Side-chain replacements in a minibinder against a cytoplasmic protein

The target is a cytoplasmic protein, or possibly one domain of it. Its site is a mostly helical surface with a short loop, mixing aromatic and aliphatic side chains with several lysines.

Target sequence: MNNFLTKIIGDKKDWKAMEARANALPRDYRIVYGEMKSYMWRFTAGDGMDIVDVLRDVLALFEASAAEGKRVLEVTGDDVSAFCDERLKGTSSYMDKWRQSLNSTVASKLAQ

Starting minibinder, 84 residues in three helices: SEPERERAQRAFEQLEHDVRAMFVMHDPDPGDELVTPSDLRLAARMVERARERAGAIAAEPDPQAAIRELRDEFKRELEEHIAQ

Folding the sequences together gives this model.
């Protein structure tokens, strides 16, 4: 429990720093980043800390891309949901563990 | 049984991480205190409830749906807490 609460405090400091960076983005980048947060939080099957990790990576990409003068949809493509899904794909460790647990349960029961 | 305990543990761990992310991401006011003692007490109560419910949730026909339902309940509770 104390380790859990300590992690919330530290992660919140990091989150606040990320939000300050996001607020400094050009307007169109801010809009897309905000909508990505809502989309991933509502529809992801992974745990919520995977979302934070993805957003951290996207924020760095958006900062670099904005500094290069790229348009936001040039970075994400027109299908922003596909962009989000692809980035989440490698981080759904809980879904993989649930899938593995099903397979091991079936194998165990059939061997009995 | 071992498989049942494993699934209960996984359900609990997913819910614990969801509570953590929820409190991390839900702070609309820059410059305010990062996390209040009241916030921490609420987070601790949510984790305790997740631990109590994990076995029943893991035994549901669709455990992921049950996890999402409890997570959504926690989100509503946090929103009410912040609004006060």

All structures and binding outcomes here are computational estimates, and none has been measured. Each design is made from the current lead, initially the starting sequence, and compared with it. Replacements are always in the binder.

What does P30N do in the binder's loop, where Pro30 has no steady contact with the target? Predicted binding is unchanged, and the starting design stays the lead. Asn30 makes no steady contact either, which probably explains the tie.

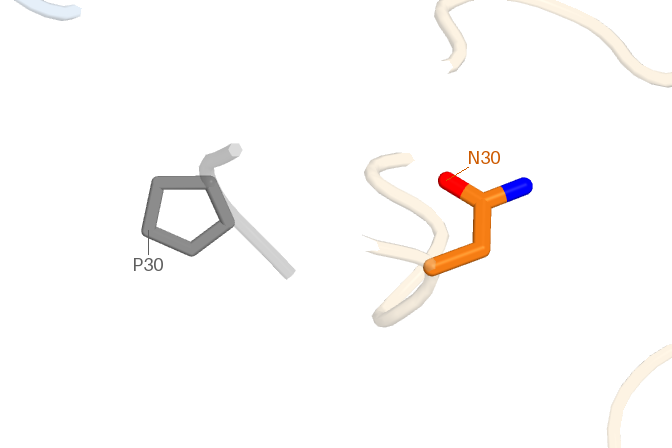
P30N, with the old side chain gray and the new one orange; target residues, blue in other close-ups, are too distant to be drawn. Each close-up shows one of several predicted models, with close polar atoms joined by dashes; some don't hold up in repeat predictions, and the text doesn't count them.

What follows from A11V in the first helix, where Ala11 only grazes the target's Trp98? The design ranks about the same and is not kept. Val11 rests against Trp98, but the added contact seems to count for little.

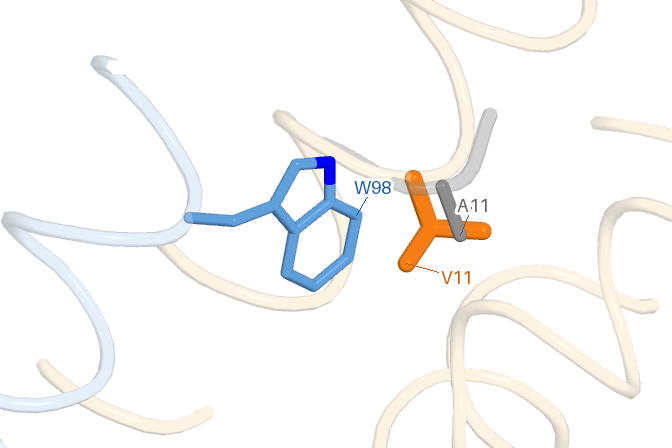
A11V beside the target's Trp98.

How does F23E fare, given that Phe23 lies against the target's Ile8 and hydrogen-bonds through its backbone to the target's Lys12? It is predicted to bind far worse and is dropped. The binder can no longer be placed reliably on the target. A charged carboxylate is probably a poor substitute for a ring covering hydrophobic surface.

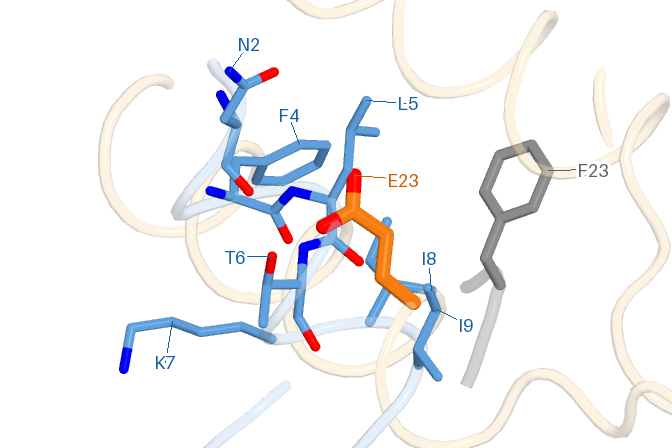
F23E laid onto the earlier design's pose, near the target's Phe4, Leu5 and Ile8.

What about V47Q in the second helix, where Val47 touches the target's Met1 and Phe4? Predicted binding is improved, and this becomes the current lead. Gln47 keeps only the Phe4 contact. Elsewhere, binder residues Leu40, Ala44 and Arg68 gain contacts with the target's Ile9, Leu5 and Ala45, respectively, while His17 and Ala21 lose theirs with the target's Asp47 and Met49. The benefit may come from this resettling more than from glutamine's own contact.

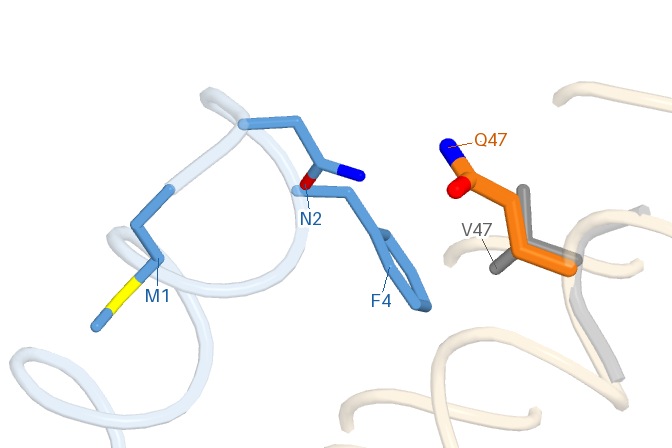
V47Q with the target's Met1, Asn2 and Phe4.

What happens when P30W and V35W come together, with Pro30 now brushing the target's Lys16 and Val35 resting on its Lys12? The design ranks lower and is set aside. Trp30 finds no steady partner, Trp35 stays on Lys12, and the binder's Gln14 loses contact with the target's Gly46. The loop may accommodate the extra bulk poorly, though neither replacement can be blamed alone.

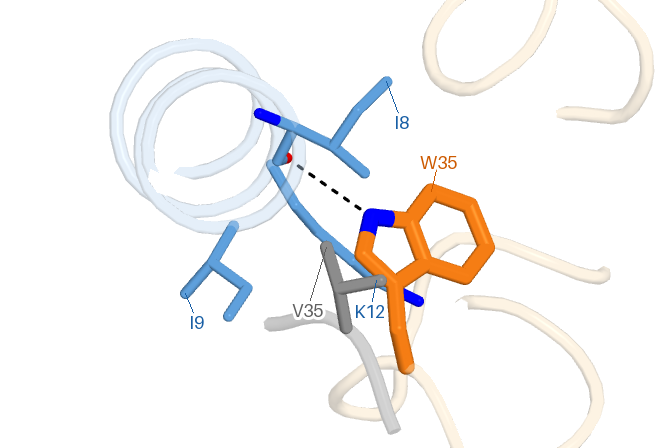
V35W with the target's Ile8, Ile9 and Lys12.

How does the pair R10Y and K75M do, when Arg10 touches the target's Lys97 and Lys75 its Trp41? The design is predicted to bind better, and both replacements join the current lead. Tyr10 lies against Lys97 and neighbouring Trp98, Met75 only skims Trp41, and the binder's Gln14 gains contact with the target's Tyr94. A ring plausibly suits the aromatic patch around Trp98, and shedding positive charge may suit a lysine-rich site, but the two contributions cannot be separated.

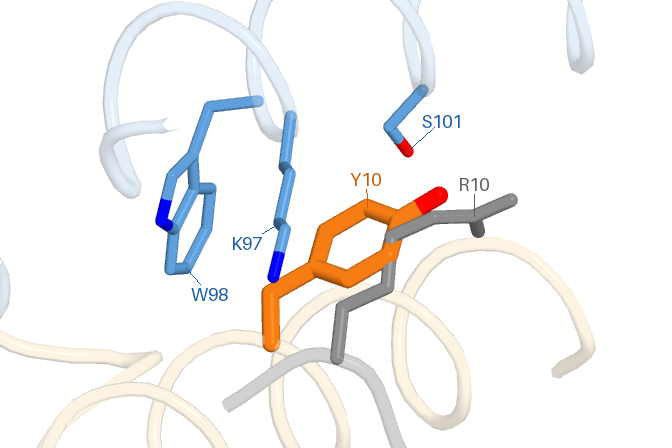
R10Y with the target's Lys97, Trp98 and Ser101.

What is the effect of R68P in the third helix, where Arg68 hydrogen-bonds to the target's backbone at Arg42 and Thr44 and touches its Ala45? Predicted binding is greatly reduced, so arginine stays. Pro68 has no steady contact, the binder's Asp18 loses hydrogen bonds to the target's Gly46 and Asp47, and its Met25 leaves the target's Lys37. Proline cannot donate arginine's hydrogen bonds and probably distorts the helix too.

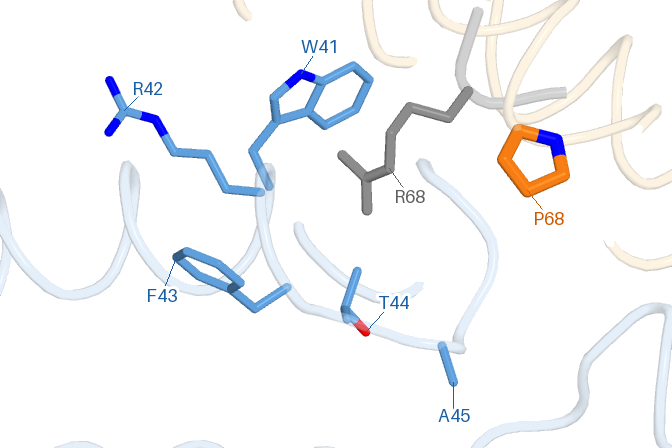
R68P beside the target's stretch from Trp41 to Ala45.

What comes of H17G with D18F, where His17 lightly touches the target's Gly48 and Met49, and Asp18 hydrogen-bonds to the target's backbone from Gly46 to Gly48? Predicted binding is about the same, and the pair is not kept. Gly17 makes only glancing contacts, while Phe18 meets the target's Trp41 and forms a backbone-to-backbone hydrogen bond with its Asp47. Binder residues Ala21 and Met25 also reach Trp41, but Arg20 and Arg68 lose contacts. New hydrophobic packing may roughly repay the lost hydrogen bonds.

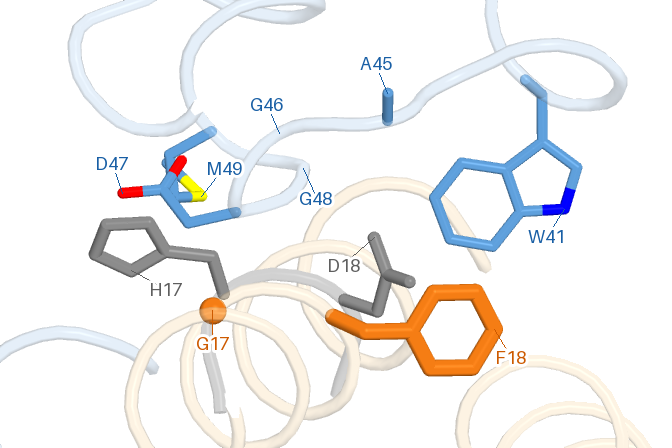
H17G and D18F with the target's Trp41 and Ala45 through Met49.

Where does V24I rank, given that Val24 sits against the target's Asp11 and Trp15 and makes backbone hydrogen bonds to its Lys12 and Trp15? It ranks level with the current lead, which stays. Ile24 adds packing with the target's Lys12 and Val52, but the hydrogen bond to Lys12 goes, as does the contact between the binder's Phe23 and the target's Ile8. There seems to be room for a slightly larger hydrophobic group, without net gain.

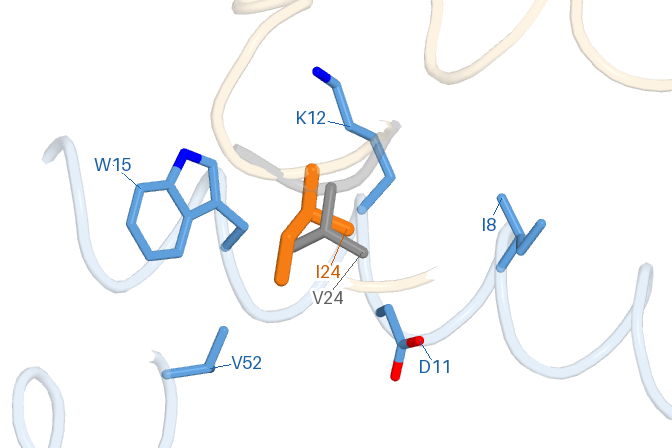
V24I with the target's Asp11, Lys12, Trp15 and Val52.

What does L40I change, where Leu40 touches the target's Met1, Leu5 and Ile9? The replacement is expected to hurt and is left out. Ile40 reaches only Leu5, and the binder's Arg68 loses its hydrogen bond to the target's Arg42. The two side chains are similarly hydrophobic, so shape is the likely cause: isoleucine branches nearer the backbone and covers this patch less fully.

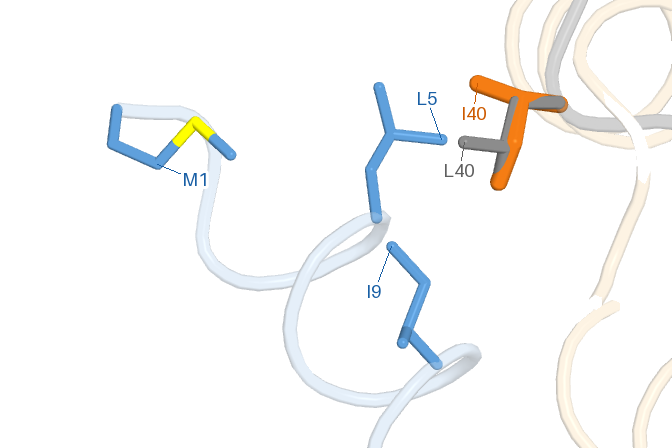
L40I with the target's Met1, Leu5 and Ile9.

And V24T, at the valine that rests on the target's Asp11 and Trp15? This design is far less likely to bind, by the model, and is discarded. No dependable bound arrangement emerges. Threonine has nearly valine's shape, with a hydroxyl in place of a methyl. Since isoleucine is tolerated, the likely problem is burying a polar group against the target.

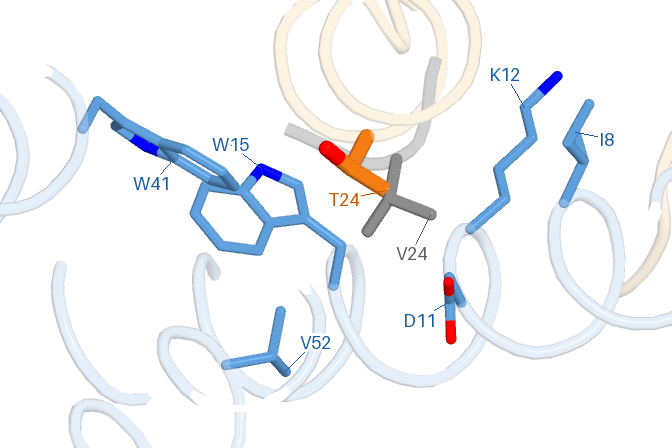
V24T with the target's Asp11, Lys12, Trp15 and Val52.

How does V19L compare, where Val19 leans on the target's Phe4? Predicted binding is unchanged, and valine is retained. Leu19 meets the same ring, while binder residues Arg20 and Met25 lose contact with the target's Ile8 and Ile51, respectively. Either aliphatic side chain apparently serves here.

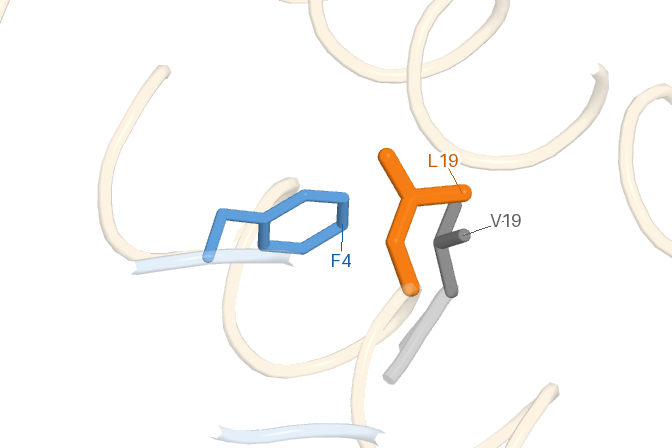
V19L beside the target's Phe4.

What happens with E16V, where Glu16 also lies against the target's Phe4? The design ranks far lower and is not kept. The model finds no convincing placement for it, and the contacts do not explain why. Perhaps glutamate's longer reach or greater preference for helices matters more than hydrophobicity here.

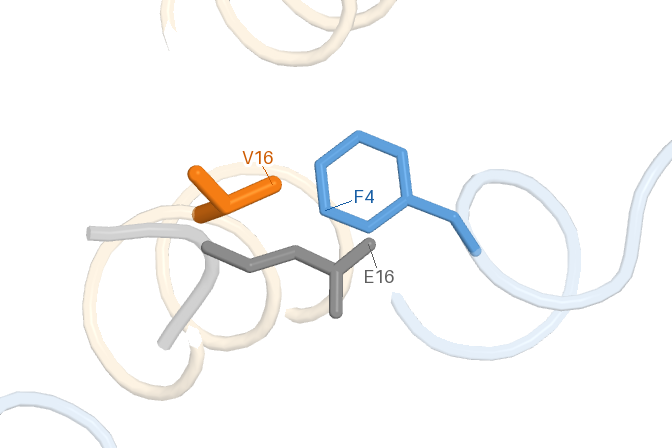
E16V laid onto the earlier design's pose, beside the target's Phe4.

What do Q64I and R68W do together, when Gln64 grazes the target's Ala45 and Met95, and Arg68 hydrogen-bonds to its backbone at Arg42 and Thr44? Predicted binding is reduced, and neither is carried forward. Ile64 settles against the target's Tyr94 and Met95, and Trp68 keeps a contact with Ala45 but neither hydrogen bond. The binder's Asp18 also loses its bond to the target's Asp47. As with R68P, losing arginine's hydrogen bonds is a plausible cause, although Q64I may share responsibility.

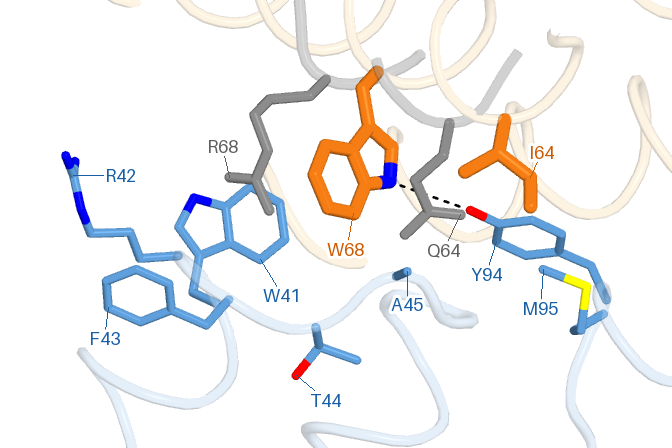
Q64I and R68W with the target's Arg42, Thr44, Ala45, Tyr94 and Met95.

What about M25F, where Met25 sits among the target's Trp15, Lys37, Ile51 and Val52? It is predicted to bind worse, so methionine stays. Phe25 gives up Lys37 and adds the target's Trp41 and Leu55, but binder residues Val24 and Arg68 lose hydrogen bonds, and Arg20 parts from the target's Ile8. The rigid ring may fit only by shifting its neighbours, where flexible methionine adapts.

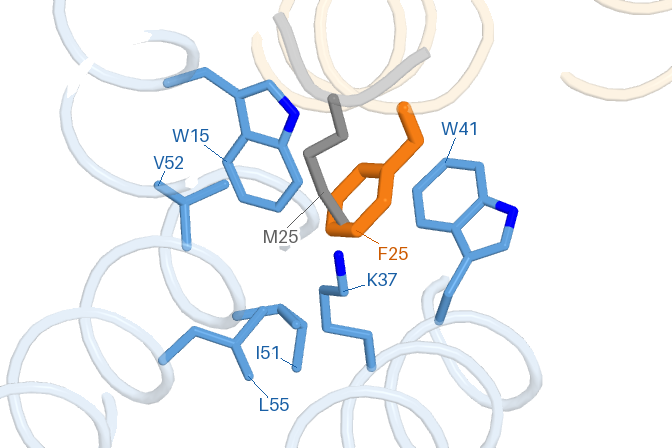
M25F with the target's Trp15, Lys37, Trp41, Ile51, Val52 and Leu55.

How does D27T fare in the binder's loop, where Asp27 touches the target's Lys12 and forms a salt bridge with its Lys16? It is expected to help, and the design becomes the current lead. Thr27 gives up the salt bridge and hydrogen-bonds to Lys12 through both backbone and side chain. The binder's His26 gains contact with the target's Trp41, while its Phe23 loses a backbone bond to Lys12. The new bonds may anchor the loop better than a salt bridge that competes with water.

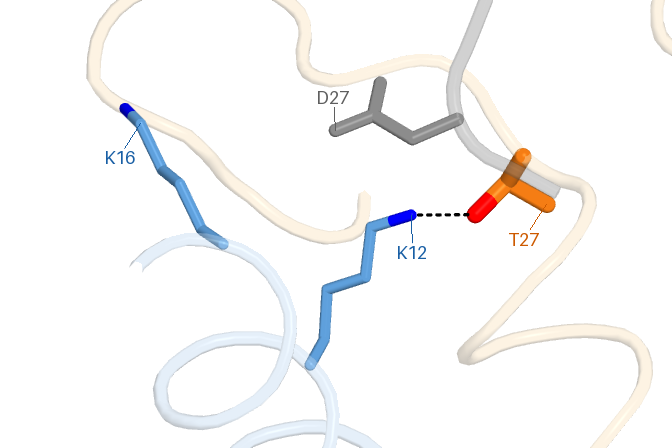
D27T with the target's Lys12 and Lys16.

What follows from R7S, where Arg7 lies along the target's Trp98 and Ser101 and hydrogen-bonds to its Thr105? Predicted binding is essentially unchanged, and the current lead stands. Ser7 has no steady contact, and the binder's Pro63 also leaves Trp98, which suggests that these interactions contribute little.

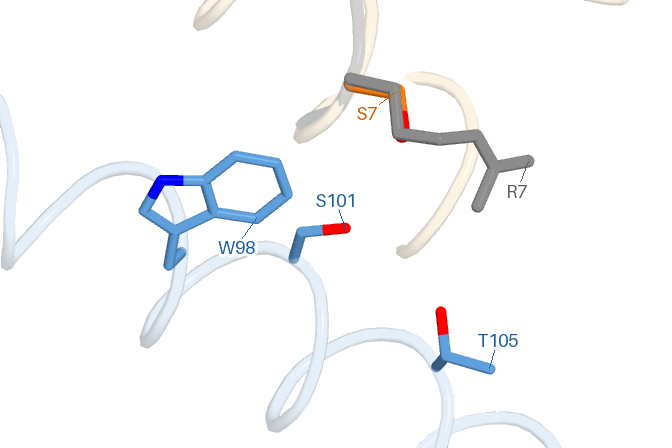
R7S with the target's Trp98, Ser101 and Thr105.

The best design overall carries R10Y, D27T, V47Q and K75M. It ranks far higher than the start, and its interface is predicted with confidence.

Its sequence: SEPERERAQYAFEQLEHDVRAMFVMHTPDPGDELVTPSDLRLAARMQERARERAGAIAAEPDPQAAIRELRDEFMRELEEHIAQ

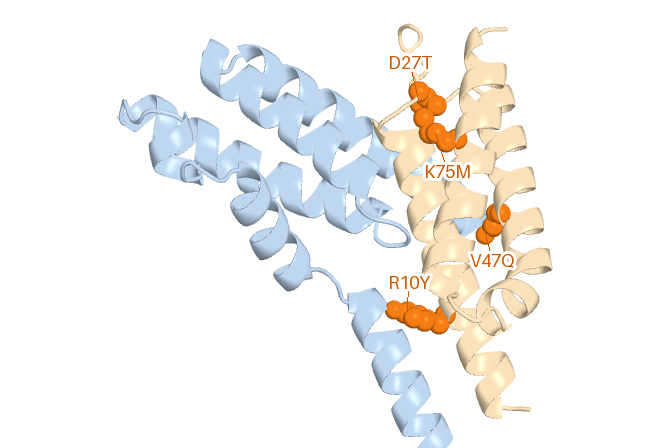
The final complex, with the target pale blue, the binder pale orange and side chains that differ from the start as orange spheres.

What does this target want from a binder? The predictions favor well-fitted hydrophobic side chains: Phe23 on the target's Ile8, valine or isoleucine at 24 against its Trp15, flexible Met25 among its Trp15, Ile51 and Val52, and Leu40 across its Leu5 and Ile9. Around the target's Phe4, they favor the binder's Glu16 and Gln47 over valine, and accept valine or leucine at 19.

They also favor hydrogen-bonding side chains at binder positions 68 and 27, with arginine reaching the target's backbone around Arg42 and threonine holding its Lys12. Tyr10 beside the target's Trp98 is favored in combination with Met75. Binder positions 7, 11 and 30 each tolerate the single replacement tried, and 17 and 18 can change as a pair. The predictions argue against negative charge at 23, polarity at 24, valine at 16, proline at 68, phenylalanine at 25 and isoleucine at 40, as well as paired tryptophans at 30 and 35 and the combination of Q64I with R68W.